A minibinder against a DUF4194 domain-containing protein

The target is a DUF4194 domain-containing protein from Gammaproteobacteria, possibly one domain of a longer chain. Its site is mostly helical, with a few strands and loops, and mixes aliphatic and aromatic side chains with charged ones.

Target sequence: MISNELSQAIYNLLINGKVISKHRYLAKCNELEENPLYNEIFINFDEYRQLYQRINFELVHQDGGFFFIRELGGEQANDVTIKIQALLIIIGRIVTEQGYLFEVLTDHRAGIRPKDLAAAAGEERYLDILHTCKLCKSRGIDEEINNHLVARGLMFINSRGHYVLSDAGAAFFRELSEAYNPSAGVQP

Starting binder, 68 residues: QKDYINFESPYVSYKDLTKDIKEEEEELEELEEKDEEDEDEIEKKKIKIAQKKSYRKAYKKIIEEFQQ

Modelled complex:
Amino acid sequence: MISNELSQAIYNLLINGKVISKHRYLAKCNELEENPLYNEIFINFDEYRQLYQRINFELVHQDGGFFFIRELGGEQANDVTIKIQALLIIIGRIVTEQGYLFEVLTDHRAGIRPKDLAAAAGEERYLDILHTCKLCKSRGIDEEINNHLVARGLMFINSRGHYVLSDAGAAFFRELSEAYNPSAGVQP
Amino acid sequence: QKDYINFESPYVSYKDLTKDIKEEEEELEELEEKDEEDEDEIEKKKIKIAQKKSYRKAYKKIIEEFQQ
């Protein structure tokens, strides 16, 4: 049985292009908690899938613990997806080049300082990628991250003001690593 | 069009775009060979192909950076 209050809250997130991750960040106490909206969809998945199918969306439960919707018959490539992937790759690259383990990006008490990220993202090689993806032409990288990652729930800003990956943001990198190196199905 | 995310690796997206571009170019060739050419349809197809090629270029740069 689905809840009217929870289903309406879920709709307001999903229809606006946000993801619903297994954990949600509580800024007041700088903690991660189980996301009741995720749990509601998970327990009642068939009912929610049918609901969104009726309005021409596919409800997707992605490995790594998040839900999102996409249009039935919609195109694979779009500006939004490209921008998100470019930003995530560059962030991961910068963290690695600064000598940190990837886990810094998934630790809600750590994250990457916007200052360190902005300083490194000014390098010509990163600007070339960003400009090709229509990013950082008139905006700084902090504005692009907030508009395309934080606003959609792929990253959050912790109590120290650092960027941290959500479950959904972290899942992007697992998908990328599996496609690149695993013996099953890799096709560069 | 709607602004919804499509969670796939850039490797998959690059491969799928390459296939789609080839198919669209074949369709464009067929349209240009017709006795009764539709200039509007041809122009729309060219714009779509150019957009897909731009996306593929972006994915290629993303992939090359990840491989570093």
């Amino acid at each position: 049985m689905i809840s009217n209050e929870l289903s309406q809250a879920i709709y307001n997130l999903l229809i606006n292009g946000k993801v619903i991750s297994k954990h949600r960040y509580l800024a007041k106490c700088n903690e991660l908690e189980e996301n009741p909206l995720y749990n509601e969809i998970f327990i009642n998945f068939d009912e929610y899938r049918q609901l969104y199918q009726r309005i021409n969306f596919e409800l997707v439960h992605q490995d790594g613990g998040f839900f999102f919707i996409r249009e039935l018959g919609g195109e694979q490539a779009n500006d939004v997806t490209i921008k998100i992937q470019a930003l995530l790759i560059i962030i991961g690259r910068i963290v690695t080049e600064q000598g940190y383990l990837f886990e810094v990006l998934t630790d809600h008490r750590a994250g990457i300082r916007p200052k360190d990220l902005a300083a490194a993202a000014g390098e010509e090689r990163y600007l070339d990628i960003l400009h090709t993806c229509k990013l950082c032409k008139s905006r700084g990288i902090d504005e692009e991250i907030n508009n395309h990652l934080v606003a959609r729930g792929l990253m959050f800003i912790n109590s120290r003001g650092h960027y941290v990956l959500s479950d959904a943001g972290a899942a992007f990198f697992r998908e990328l690593s599996e496609a690149y190196n695993p013996s099953a199905g890799v096709q560069p | 069009q709607k602004d919804y995310i499509n969670f796939e690796s850039p490797y998959v997206s690059y491969k799928d775009l390459t296939k789609d571009i080839k198919e669209e170019e074949e369709e464009l060739e067929e349209l240009e060979e017709k006795d009764e050419e539709d200039e509007d349809e041809i122009e729309k197809k060219k714009i779509k192909i150019a957009q897909k090629k731009s996306y593929r270029k972006a994915y290629k740069k993303i992939i090359e950076e990840f491989q570093q």

The binder meets the site with its N-terminal loop and two helices. Each variant is made from the best design so far, the incumbent, and compared with it. All structures and binding outcomes here are computational predictions, and none comes from an assay.

The first variant changes binder glutamate 65 to aspartate. Glu65, in the second helix, lies against target Ile89 and Ile129 and forms a salt bridge with Arg93, near the like charge of Glu97. The variant comes out behind in the prediction and is dropped. Asp65 makes only a backbone hydrogen bond to Arg93, so the shorter side chain probably cannot reach its former partners.

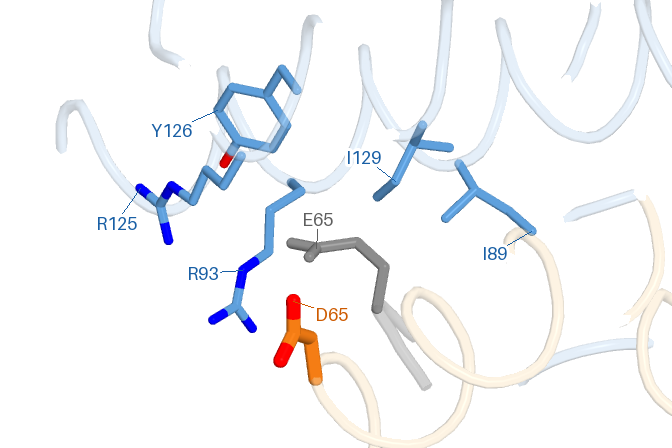
Glutamate 65 to aspartate, with the old side chain gray, the new one orange, and target residues including Ile89, Arg93 and Ile129 blue. Only one of the repeated predictions is pictured each time, with dashes for its possible hydrogen bonds; the text follows the consensus of the predictions, so the two can differ.

In the first helix, binder tyrosine 11, which rests on target Leu176 and Tyr180, changes to alanine. The prediction is about level, and the incumbent stays. Ala11 only grazes Tyr180, suggesting that the ring's packing contributes little overall.

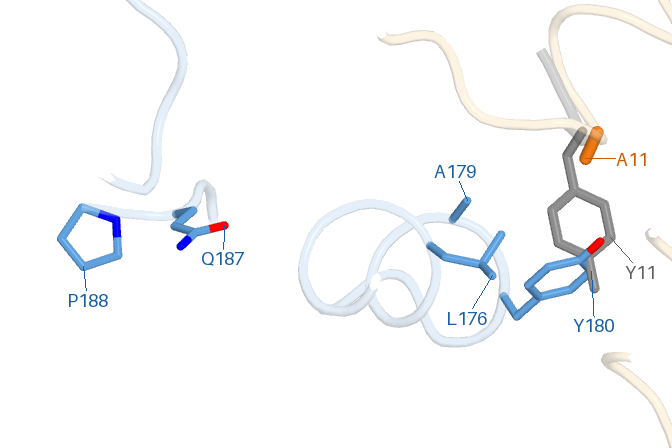
Tyrosine 11 to alanine, beside target Leu176, Ala179 and Tyr180.

Binder lysine 2, a loop residue with no steady contact, changes to asparagine. This variant roughly ties with the incumbent and is not kept. Asn2 brushes target Ile15 and Asn16, apparently too lightly to matter.

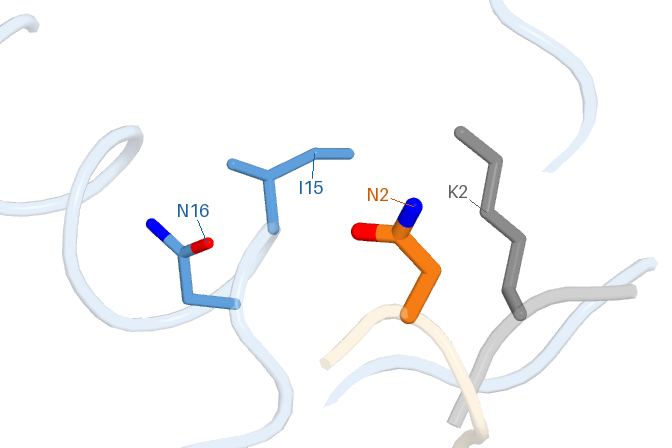
Lysine 2 to asparagine near target Ile15 and Asn16, with the old binder overlaid on the new pose.

Binder isoleucine 62, set against target Gln85, Ala86 and Ile89, changes to valine. Neither design comes out clearly ahead, so isoleucine remains. Val62 keeps Gln85 and Ala86 but loses Ile89, a loss perhaps tolerated because binder Glu65 and Phe66 also cover that residue.

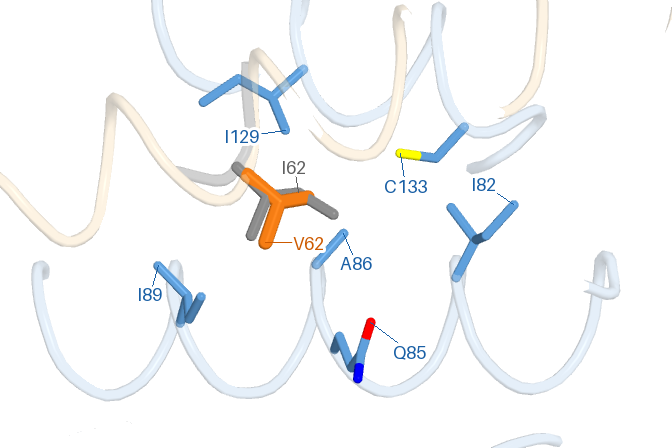
Isoleucine 62 to valine, with target Gln85, Ala86 and Ile89.

Another variant changes binder tyrosine 11 to glutamine, again removing the ring from target Leu176 and Tyr180. It comes out about even and is set aside. Gln11 touches target Ala179, while binder Ile5 and Phe7 adjust their contacts. As with alanine, the aromatic ring appears dispensable.

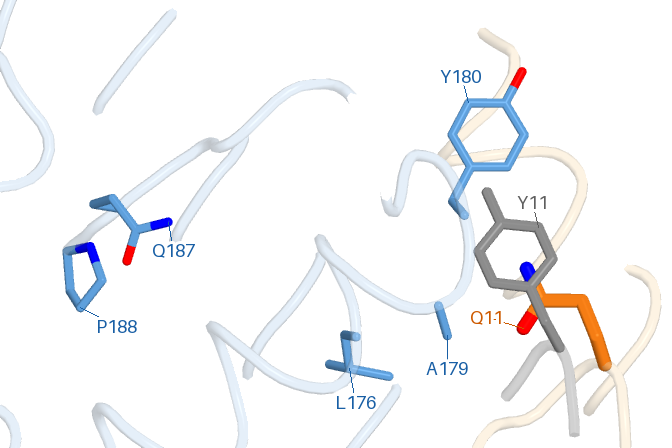
Tyrosine 11 to glutamine, with target Leu176, Ala179 and Tyr180.

Two changes come together in the binder's second helix: alanine 58 to phenylalanine and tyrosine 59 to tryptophan. Ala58 lightly touches target Ile82, Thr132 and Cys133, and Tyr59 leans on Ile82. The pair falls far behind in the prediction and is discarded. The binder cannot be placed reliably, so there are no new contacts to read. Crowding near Ile82 is plausible, but this variant cannot assign it to either change.

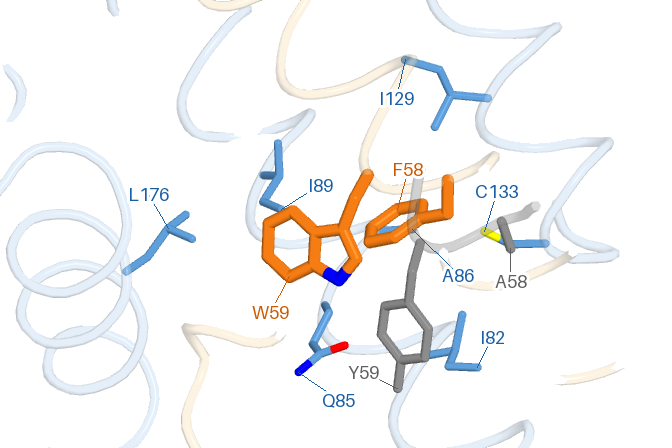
Alanine 58 to phenylalanine and tyrosine 59 to tryptophan, with target residues including Ile82, Gln85 and Cys133.

At the binder's C terminus, glutamine 68, in glancing contact with target Arg93, changes to histidine. The prediction hardly moves, and glutamine stays. His68 lies against Arg93 and hydrogen bonds to it, but contacts made by a presumably mobile chain end may be worth little.

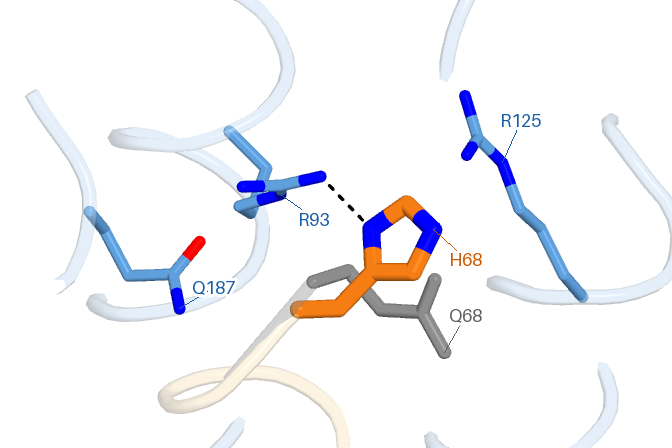
Glutamine 68 to histidine, with target Arg93, Arg125 and Gln187.

Binder tyrosine 59, which contacts target Ile82, changes to phenylalanine. The variant comes out ahead in the prediction and becomes the incumbent. Phe59 retains Ile82 and adds target Ala77, while binder Tyr11 gains target Ala179. Without its hydroxyl, the ring probably settles more easily against these nonpolar side chains.

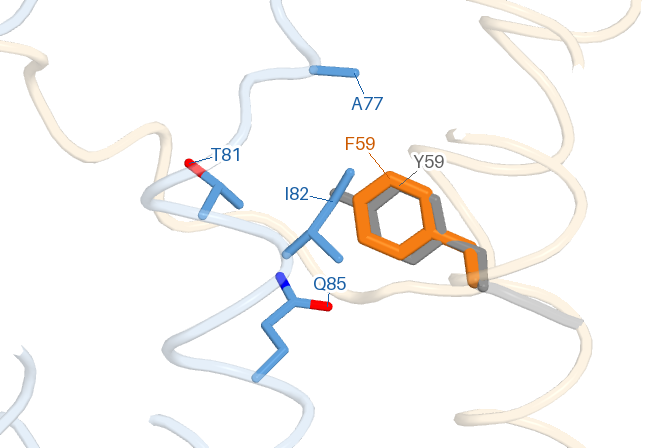
Tyrosine 59 to phenylalanine, with target Ala77, Thr81, Ile82 and Gln85.

With Phe59 in place, binder alanine 58 changes to leucine, where the methyl group just reaches target Ile82, Thr132 and Cys133. The prediction puts this variant far behind, and alanine is retained. Again no reliable bound arrangement emerges. Bulk at position 58 is thus enough to cause a large setback, and alanine's light contacts probably reflect a tight space with little room to fill.

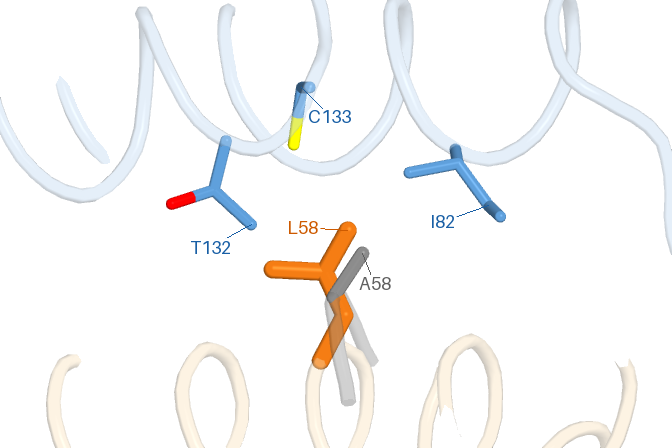
Alanine 58 to leucine, with target Ile82, Thr132 and Cys133.

The change of binder lysine 2 to asparagine recurs in this incumbent, where Lys2 rests against target Asn16. The two designs finish about level, and lysine stays. Asn2 has no persistent partner, which suggests that the Asn16 contact matters little.

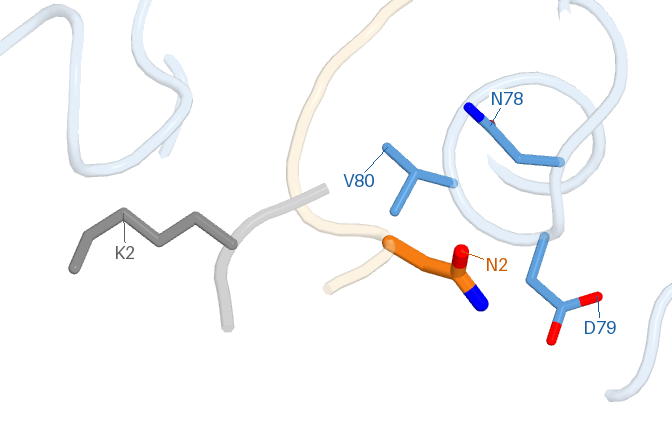
Lysine 2 to asparagine with target Asn78, Asp79 and Val80, the old binder overlaid on the new pose.

Binder serine 9, just before the first helix, changes to leucine. The serine skims target Gln85, Glu175 and Ala179. This variant comes out behind and is dropped. Leu9 reaches target Leu176 and Ala179, while binder Tyr11 loses both. Since Tyr11 was replaceable earlier, that exchange may not be the whole explanation, and leucine may also suit the entry to the helix less well.

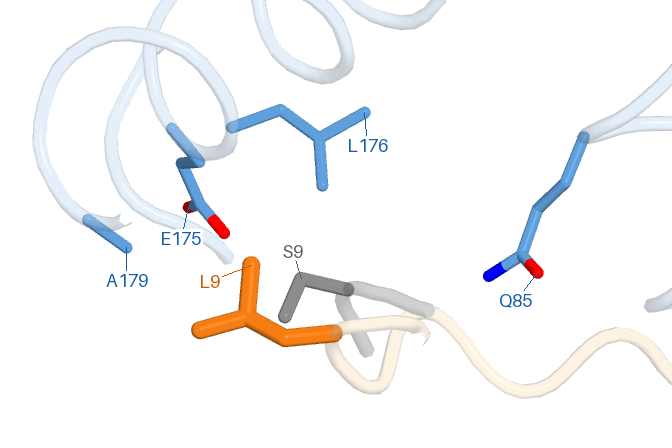
Serine 9 to leucine, with target Gln85, Glu175, Leu176 and Ala179.

Binder proline 10, seated on target Gln85 and Leu176, changes to alanine. The result lands far behind in the prediction, so proline stays. Ala10 contacts target Tyr180 and makes backbone hydrogen bonds to it and Gln85. However, binder Asn6 loses its hydrogen bond to target Arg70, and binder Tyr11 leaves Leu176 and Ala179. Proline's rigid ring likely holds the neighboring loop and helix in position as well as covering Leu176.

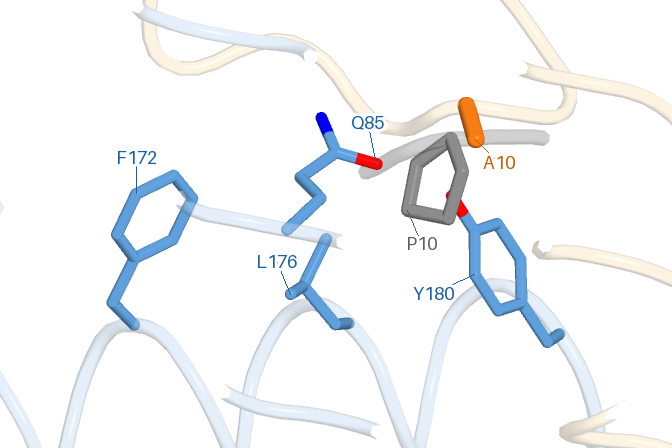
Proline 10 to alanine, with target Gln85, Phe172, Leu176 and Tyr180.

The next variant changes binder tyrosine 55 to aspartate and glutamate 65 to phenylalanine. Tyr55 lies on target Ala77, Asn78, Asp79 and Ile82, hydrogen bonding to Asp79, while Glu65 touches Ile89 and Ile129 and pairs with Arg93. Together the changes come out ahead in the prediction, and both are carried forward. Asp55 hydrogen bonds to Asn78 and keeps Ile82. Phe65 nestles among target Ile89, Ile90, Arg93, Tyr126 and Ile129, with a backbone hydrogen bond to Arg93. Covering this largely nonpolar patch and removing the charge near target Glu97 may outweigh the lost salt bridge, although neither change is tested alone.

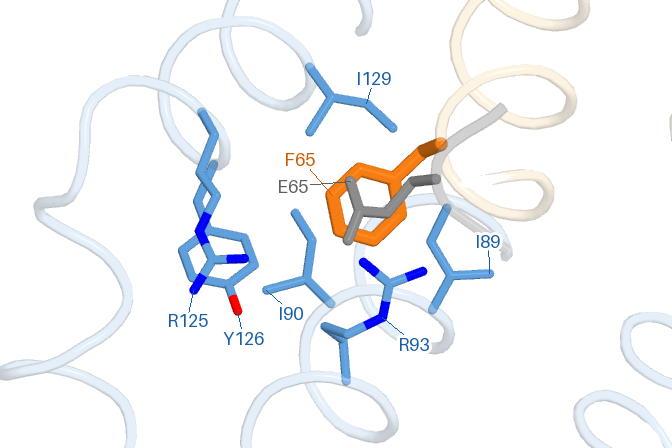
Glutamate 65 to phenylalanine, with target Ile89, Ile90, Arg93, Tyr126 and Ile129.

Binder phenylalanine 66, touching target Ile89, Leu176, Ser177 and Tyr180, changes to methionine. The prediction places the variant ahead, making it the incumbent. Met66 keeps only Ile89 and Leu176, so the contacts alone do not explain the gain. A flexible side chain may fit more comfortably beside binder Phe65.

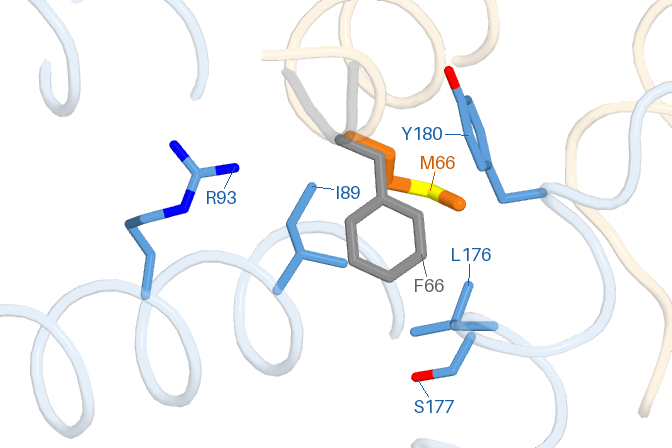
Phenylalanine 66 to methionine, with target Ile89, Leu176, Ser177 and Tyr180.

Binder alanine 58, now snug against target Ile82 and Cys133, changes to serine. The variant comes out about even, and alanine stays. Ser58 preserves both contacts and hydrogen bonds to the backbone of target Thr132. Size seems to matter more here than polarity.

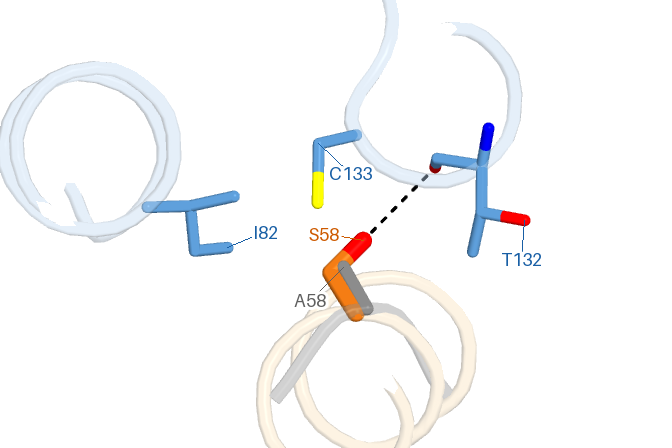
Alanine 58 to serine, with target Ile82, Thr132 and Cys133.

The best design combines tyrosine 55 to aspartate, tyrosine 59 to phenylalanine, glutamate 65 to phenylalanine and phenylalanine 66 to methionine. It comes out far ahead of the start in the prediction, with a confidently modelled interface.

Final sequence: QKDYINFESPYVSYKDLTKDIKEEEEELEELEEKDEEDEDEIEKKKIKIAQKKSDRKAFKKIIEFMQQ

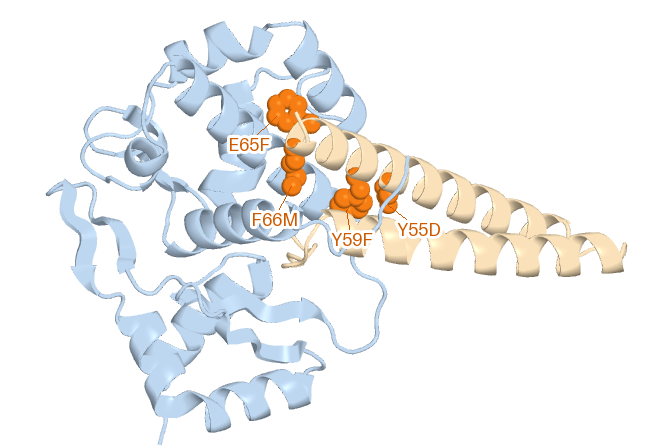
The final complex, with the target pale blue, the binder pale orange, and side chains that differ from the start as orange spheres.

Against this target, the predictions favor a second helix with well-fitted nonpolar side chains: binder Phe59 against target Ile82, isoleucine or valine at 62 against Ala86, and Met66 against Ile89 and Leu176. They also favor, as a pair, binder Phe65 in the patch around target Ile90 and Tyr126 and binder Asp55 beside target Asn78. Binder position 58 does best small, and position 10 as proline. In the binder's loop, Tyr4, Ile5 and Phe7 cover the target's strands in the model, though no variant tests them.

The predictions disfavor bulk at binder position 58, leucine at 9, alanine at 10 and aspartate at 65. They are largely indifferent to the changes tried at 2, 11 and 68, and an added hydrogen bond alone is no assurance of better predicted binding.